# Fitting an antibody Fv to a MoaD family protein

This site asks a binder to cover exposed hydrophobic side chains on a set of strands while also accommodating a neighbouring loop and short helix rich in polar groups. Burying nonpolar surface is generally favourable, but a polar group that loses its water needs a new partner. The target is a bacterial MoaD family protein, and the binder is an antibody Fv.

Target sequence: MDMKVKFFAYIRDYTNSREIEFGYCKTVRELLQRLCKKYGQKFKDRVFKGEELSGEVLILVNGRDIVHLNHLNTTLNEDDEICIFPVIAGG

Starting heavy and light chains: VH: QVQLVQSGAEVKKPGSSVKVSCKASGYTFTVYQISWVRQAPGQGLEYLGYIIPEPDIPNYNDKFKGRVTITADKSTSTAYMELSSLRSEDTAVYYCARTDFSYYYGGTVVWGQGTMVTVSS VL: DVVMTQSPLSLPVTLGQPASISCRSSQSLVGARGDTFLYWFQQRPGQSPRRLIYKASNRFSGVPDRFSGSGSGTDFTLKISRVEAEDVGVYYCMQDQHLPYTFGQGTKLEIK

Predicted structure:
């Protein structure tokens, strides 16, 4: 069973997709690293700053922000839904 | 400015349902969490659940699971909370609130004005 | 469910004097990145709650300097350095690190 990954707002400009089915990844880190390989440097620059999240994207696993889970070490299941949003400035 | 405007007060009989609306303006409705909280007369605050409109993913407090339904209509920027099988202890003011899930920018939490729901025989 | 316990539940204070409200959670509110997901809200009589403090110690925009939050892990404090008449109301702590979100019982601040 493939995982479902959804992209929102300007993230779609880098993926040319609103939604994809993607091969199973054990963790959020693995998922993001493989997405960076698939979509290239411009996507990577939005997602990572070095080995850490850039702070420019929000990652939800089944509607829950990973900052409330295990962050990049959050374990994934094969039927999980992952949403990737840009961080939107408050106000 | 960010604003949440709720539907008007309701008087309901036990066993019926109520659906409260929460119309949002002044921000991108689809990407911010809308939470529902209630406050019985003279009591503290109690969380019912939330929804994130774009993925259309609700989360419910298990205390209310099976009786509460939270939905969002992206076309009208309106969230809804429906509570079924009403009892007298469901008499409360029901609030919607926008909660930022981006803390990097100091986030904004805005509360609606509240909707009084009275359940009486 | 994470239990949030406030102390005191009733807090009479003389105008101009400091006030201190304690909140204790039954579980750590610290996320994986070290942030503490504890909030304070104020509810004036007859009004909706309004935001005061996020992530234990950060004032929301527009909140006066006399309000400060501190603490980490499971023990938290809201302080008002000099109480003003407009500070009357009920103060709630809340956590969103764990589902369901839970609130403290509230602390009613009154002027003596």

Nobody has measured binding here, and all structures and outcomes come from a structure prediction model. Binder residues are marked heavy or light, and numbering runs sequentially along each chain instead of following an antibody scheme. Each candidate is made from the running best and compared with it.

## The light chain at the target helix

What happens with light Q97L, in CDR-L3? It is predicted to impair binding, so the start remains the running best. Light Gln97 hydrogen-bonds to target His68 and, through its backbone, to target Arg64. Leucine has no side-chain donor or acceptor, which may explain the result, but the candidate cannot be placed reliably enough to read its contacts.

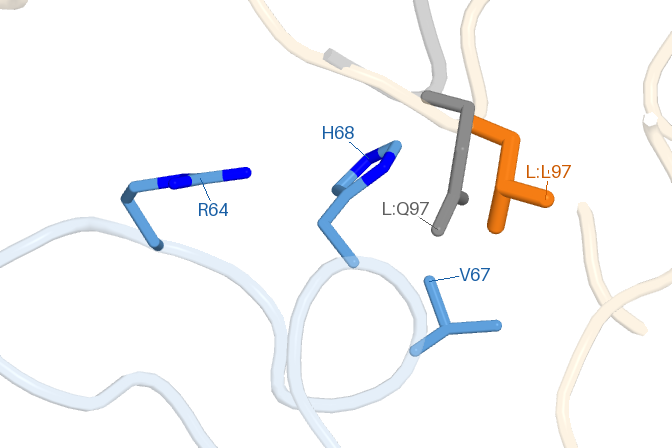
Light Q97L is shown near target Arg64, Val67 and His68, with the old side chain gray, the new one orange and target residues blue. Each close-up shows one of several predicted models, with close polar atoms joined by dashes; the text goes by what most predictions agree on, which may be fewer bonds.

How does light G31K, in CDR-L1, fare? The modelled interface deteriorates, and the edit is dropped. Light Gly31 only grazes target Val67. A long, charged lysine might crowd the helix or disturb the loop, although the model offers no dependable arrangement to check this against.

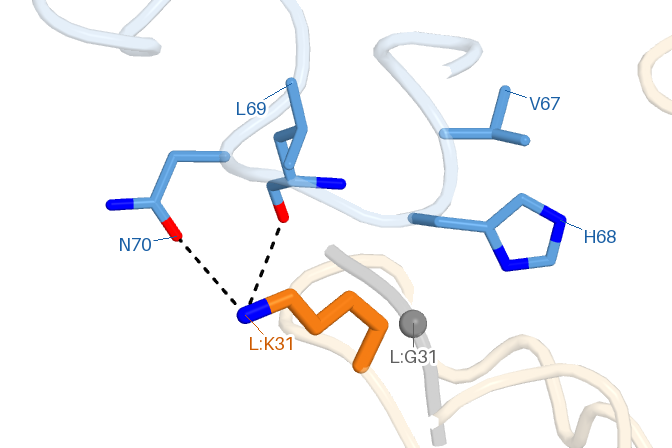
Light G31K appears beside target Val67, His68, Leu69 and Asn70.

## The heavy loops over the target strands

What does heavy S102P do in CDR-H3? It is predicted to stabilize the complex and joins the running best. Serine brushes target Val87 and Ile88, whereas proline rests against target Leu58. Heavy Tyr103 meets target Ile88, and light Ala32 gains packing and a backbone-to-backbone hydrogen bond with target Val67. Meanwhile, heavy Tyr32 leaves target Ile88 and heavy Ile52 leaves target Gly63. Proline restricts the backbone and may, in this background, encourage a different seating of the Fv.

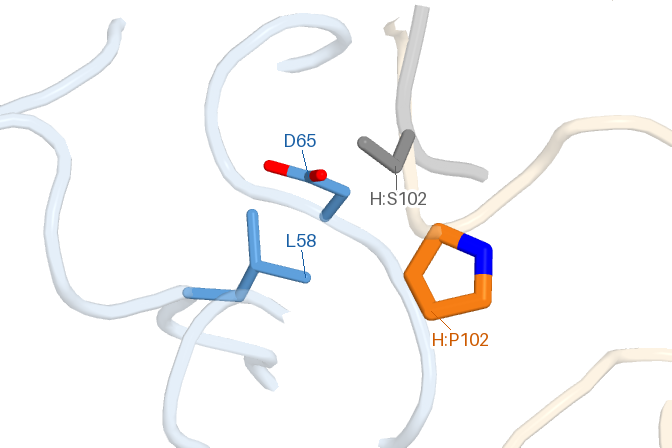
Heavy S102P is shown with target Leu58 and Asp65, the old binder laid onto the new pose.

What follows from heavy F29S, in CDR-H1? The modelled interface improves greatly, and this candidate becomes the running best. Neither phenylalanine nor serine keeps a stable contact with the target. Heavy Ile52 regains target Gly63, while heavy Pro55 loses target Phe85 and heavy Tyr103 loses target Ile88. These shifts do not explain so large a gain, which may come indirectly from loop shape.

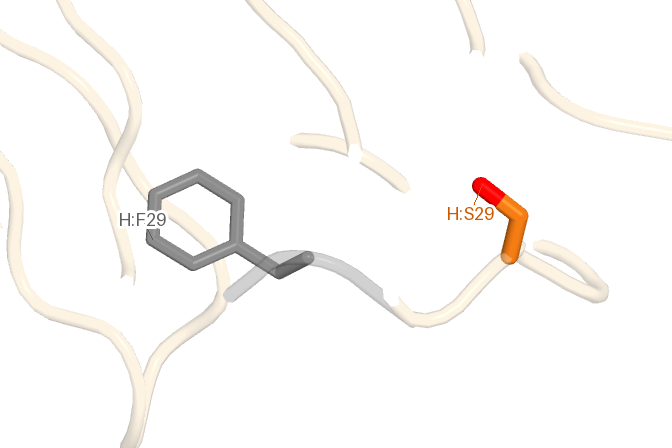
Heavy F29S is shown with the old binder laid onto the new pose and no target residue near enough to draw.

How does the complex respond to heavy P55A, in CDR-H2? The edit is predicted to be advantageous and is carried forward. Proline lies against target Phe8 and Cys83, while alanine only skims these and target Lys6, Glu81 and Phe85. Its neighbours gain, with heavy Glu54 reaching target Phe85 and heavy Ile57 reaching target Glu81. A smaller, less constrained residue may let the loop settle onto the strands.

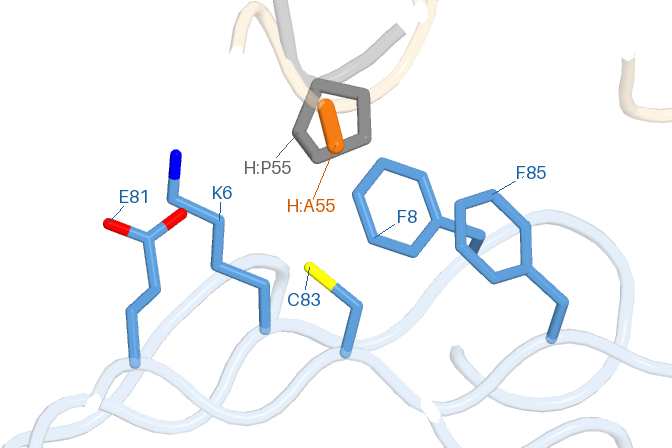
Heavy P55A faces target Lys6, Phe8, Glu81, Cys83 and Phe85.

## Around target Arg64 and His68, and across to Val87

What is the effect of light F37Q, in CDR-L1? It is predicted to destabilize the complex and is not kept. Both side chains lie against target His68. Light Arg33 gains target Val67, but light Ala32 loses target Asn70. A flat aromatic ring probably suits the histidine better than a flexible amide does.

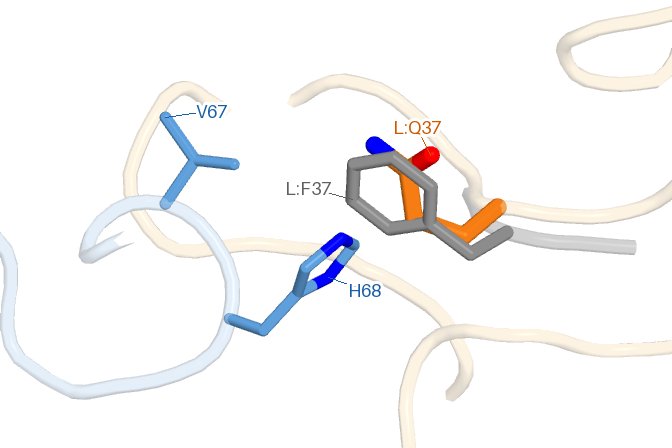
Light F37Q is drawn with target Val67 and His68.

How does light Q97L behave on the present running best? It is predicted to be severely damaging, so glutamine stays. The position loses its hydrogen bonds to target Arg64 and His68, and leucine makes only glancing contact with target Val67 and His68. Light Ala32 also lets go of target Val67, and light Asp96 loses its backbone bond to target Arg64. The glutamine may therefore help to position both light loops.

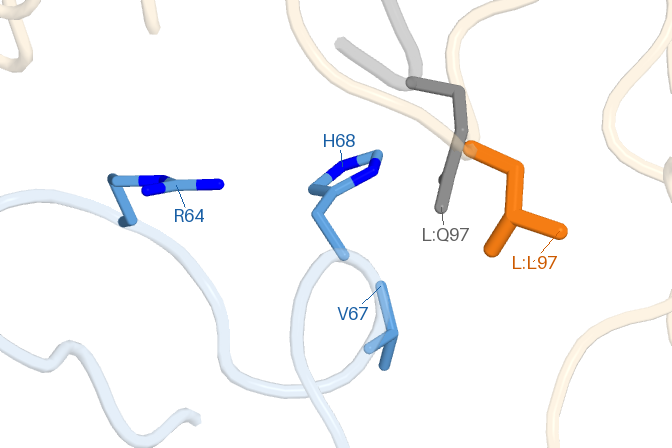
Light Q97L is seen beside target Arg64, Val67 and His68.

What comes of heavy I57T + light Y101R? The pair is predicted to impair binding and is set aside. Heavy Thr57 keeps target Asn62, loses target Gly63 and hydrogen-bonds to target Glu81. In CDR-L3, arginine replaces a tyrosine that brushes target Arg64, bringing like charges together. That repulsion may outweigh new bonds from light Asp96 to target Arg64 and His68 and from light Gln97 to the backbone of target His68, but neither edit is tested alone.

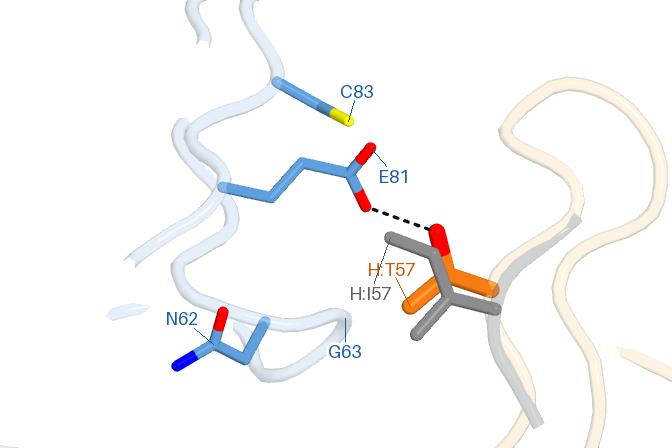
Heavy I57T is shown with target Asn62, Gly63, Glu81 and Cys83.

What if heavy P102S restores the serine in CDR-H3? The modelled interface is essentially unchanged, and the running best keeps proline. By now the proline lies against target Val87, and serine makes no lasting contact. The earlier benefit of proline thus seems to depend on the surrounding sequence.

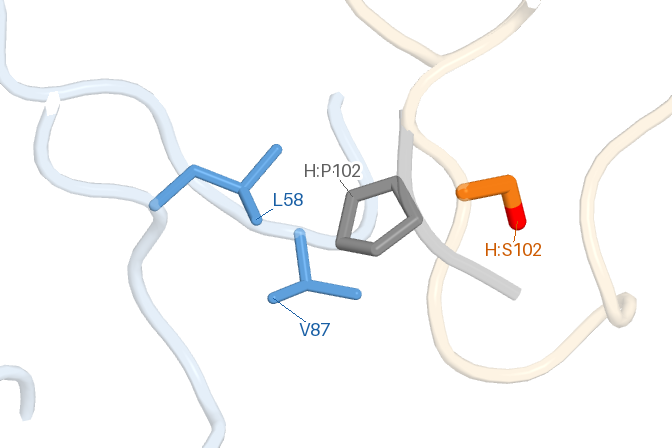
Heavy P102S appears near target Leu58 and Val87.

Where does light Q97W lead? It is predicted to destabilize the complex severely and is dropped. Tryptophan keeps the backbone bond to target Arg64 and covers target His68 and Leu69, but the side-chain hydrogen bond to the histidine disappears. Although light Asp96 gains a backbone bond to target His68, light Ala32 loses target Val67 and heavy Ile57 loses target Glu81. Added bulk appears to be a poor substitute for the amide.

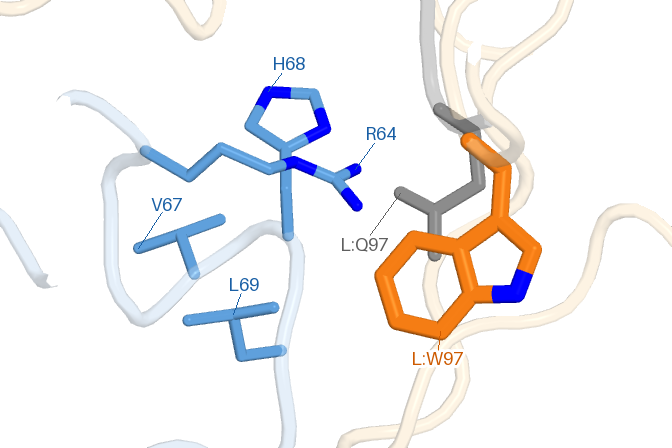
Light Q97W is drawn against target Arg64, Val67, His68 and Leu69.

## The hydrophobic face and its polar borders

What does heavy I52V + P58A do in CDR-H2? The pair is predicted to improve binding, and both edits enter the running best. Isoleucine touches target Gly63, whereas the shorter valine meets target Leu60, a natural hydrophobic partner. Heavy position 58 has no persistent target contact before or after. Altered packing or a freer backbone could be responsible, and the two edits cannot be separated.

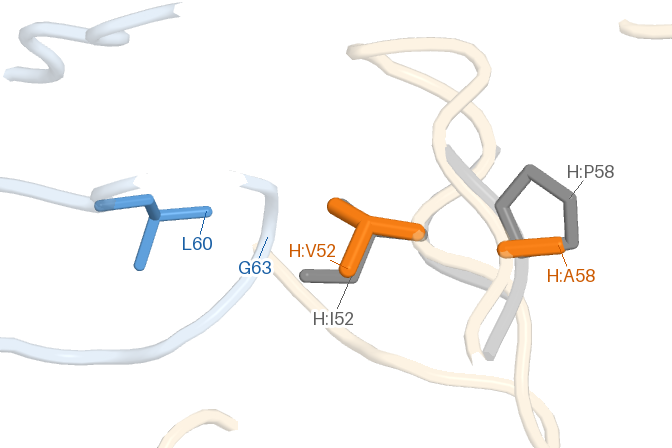
Heavy I52V + P58A is shown with target Leu60 and Gly63.

How does light H98W, in CDR-L3, compare? It is predicted to be tolerated, without gain, and is not adopted. Histidine and tryptophan both merely graze target Arg64, so the larger ring apparently finds little more to cover.

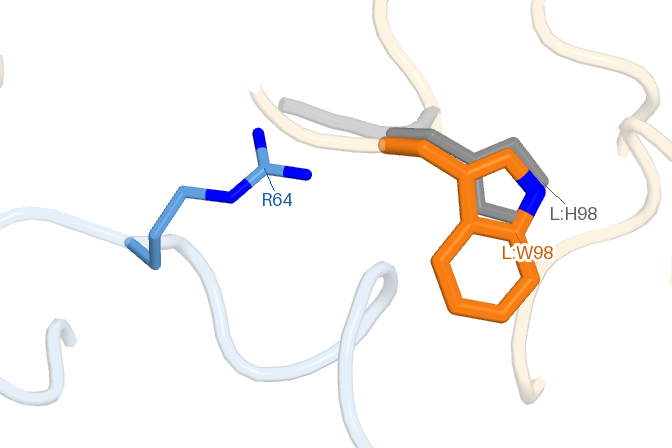
Light H98W sits near target Arg64.

What happens with heavy Y104S, in CDR-H3? Predicted binding stays about level, and tyrosine is retained. The ring rests on target Val87, while serine has no regular partner. This contact seems to contribute little.

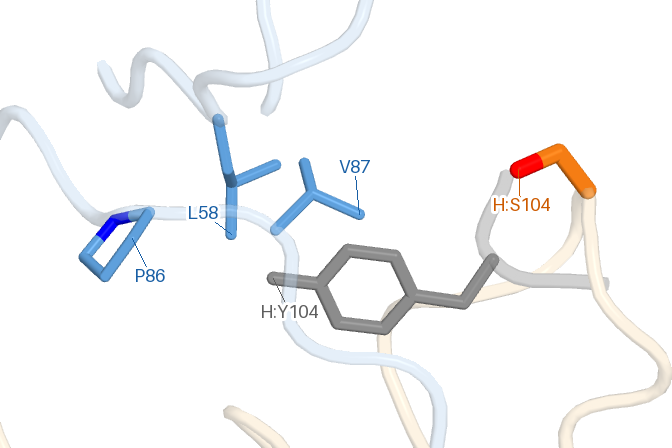
Heavy Y104S is shown with target Leu58, Pro86 and Val87.

What is the result of heavy A55F + Y103N? The modelled interface deteriorates, and neither edit is kept. Heavy Ala55 now has a backbone hydrogen bond to target Lys6, which phenylalanine preserves while spreading over target Lys6, Phe8, Leu60, Cys83 and Phe85. Heavy Asn103 loses the tyrosine's faint contact with target Val67.

Nearby, heavy Val52 loses target Leu60, heavy Glu54 trades target Phe85 for a salt bridge with target Arg12, heavy Phe101 shifts from target Leu58 to Phe85, and heavy Val31 gains target Phe8. The new ring may displace useful packing by its neighbours, though the pairing leaves the cause uncertain.

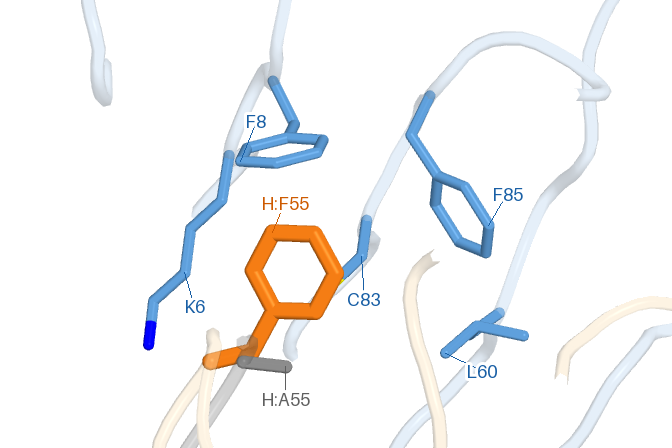
Heavy A55F faces target Lys6, Phe8, Leu60, Cys83 and Phe85.

What does light Q97L do alongside the revised CDR-H2? It is predicted to be damaging, and glutamine remains. Here leucine keeps the backbone bond to target Arg64 and lies against target His68, but cannot hydrogen-bond through its side chain. Light Ala32 loses target Val67, the backbone bond of light Asp96 moves from target Arg64 to His68, and heavy Tyr103 also reaches that histidine. With local packing preserved, the missing amide is a likely cause.

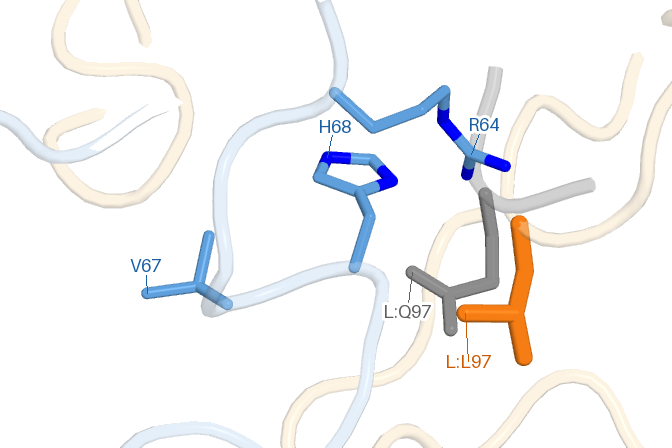
Light Q97L is pictured with target Arg64, Val67 and His68.

How does heavy F101Y, in CDR-H3, fare? The modelled interface holds steady, and the running best stands. Either ring covers target Leu58 and Leu60, although tyrosine loses the contact with target Asp65. The shared hydrophobic packing is probably what counts.

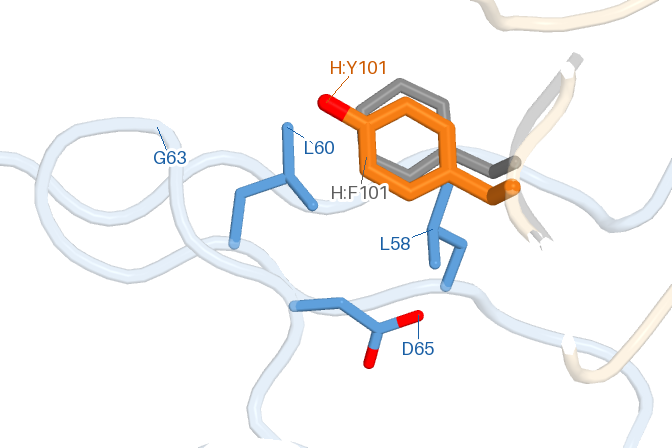
Heavy F101Y appears with target Leu58, Leu60, Gly63 and Asp65.

What comes of heavy Y103R + Y104G? The pair is predicted to be tolerated but brings no advantage, so it is left out. Arginine meets target Gly90 in place of the tyrosine's slight touch on target Val67, and glycine gives up target Val87. This stretch of CDR-H3 appears permissive, in agreement with heavy Y104S.

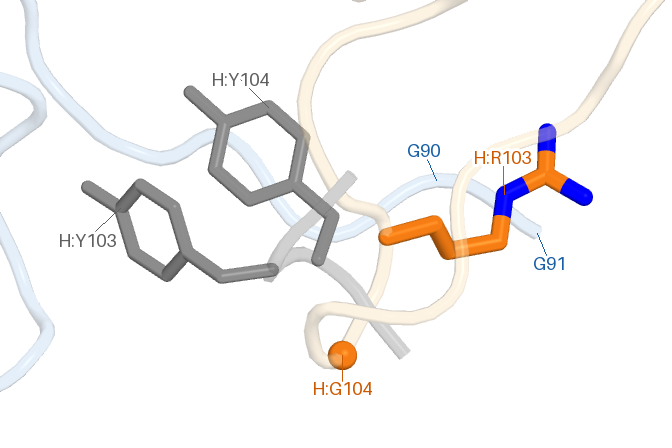
Heavy Y103R + Y104G is shown with target Gly90 and Gly91, the old binder laid onto the new pose.

What is the effect of heavy E54D, in CDR-H2? Predicted binding hardly changes, and glutamate stays. The shorter aspartate keeps the charge and the contact with target Phe85 but no longer reaches target Phe8, which suggests that the extra reach is dispensable.

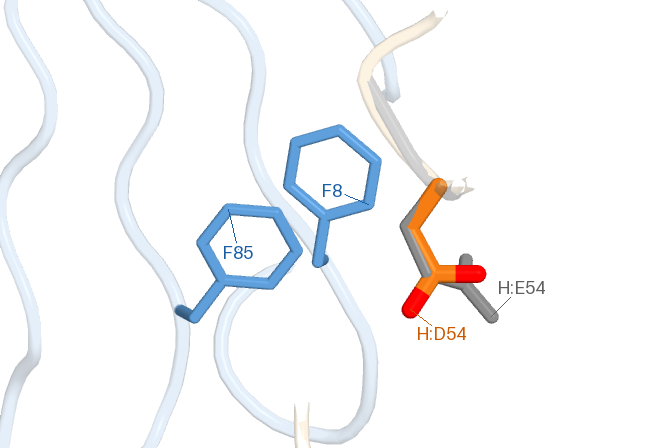
Heavy E54D is drawn beside target Phe8 and Phe85.

## The whole interface

The best design overall is the candidate that adds heavy I52V + P58A. It carries heavy F29S + I52V + P55A + P58A + S102P with an unchanged light chain. It is predicted to improve binding greatly over the start, and its interface is modelled with confidence.

Final heavy and light chains: VH: QVQLVQSGAEVKKPGSSVKVSCKASGYTSTVYQISWVRQAPGQGLEYLGYIVPEADIANYNDKFKGRVTITADKSTSTAYMELSSLRSEDTAVYYCARTDFPYYYGGTVVWGQGTMVTVSS VL: DVVMTQSPLSLPVTLGQPASISCRSSQSLVGARGDTFLYWFQQRPGQSPRRLIYKASNRFSGVPDRFSGSGSGTDFTLKISRVEAEDVGVYYCMQDQHLPYTFGQGTKLEIK

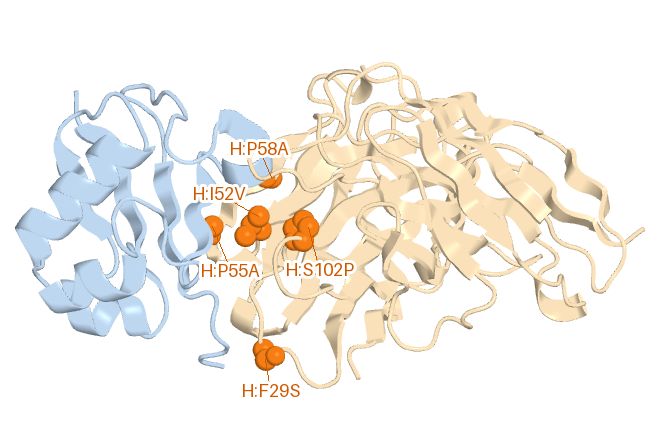
The whole final complex is shown with the target pale blue, the binder pale orange and the side chains that differ from the start as orange spheres.

What does this target want from a binder? At its polar loop and helix, the predictions favor well-placed hydrogen bonds. Light Gln97 is the clearest case, engaging target Arg64 through its backbone and target His68 through its side chain. Aromatic light Phe37 lies against the helix, and light Ala32 bonds to the backbone of target Val67. Heavy Tyr50 and Asn59 bond to the backbone of target Gly63 and Asn62, respectively, although no candidate varies them.

Over the strands, the predictions favor an aromatic ring at heavy 101 against target Leu58 and Leu60, and a compact CDR-H2 with heavy Ala55 and the Val52 and Ala58 pair. They also strongly favor serine over phenylalanine at heavy 29, for reasons the contacts leave open. Heavy 54, 102, 103 and 104 and light 98 show some latitude in the later backgrounds.

The predictions argue against leucine or tryptophan at light 97, lysine at light 31 and glutamine at light 37. With less certainty, because the edits come in pairs, they also discourage a positive charge beside target Arg64 and a bulky ring at heavy 55.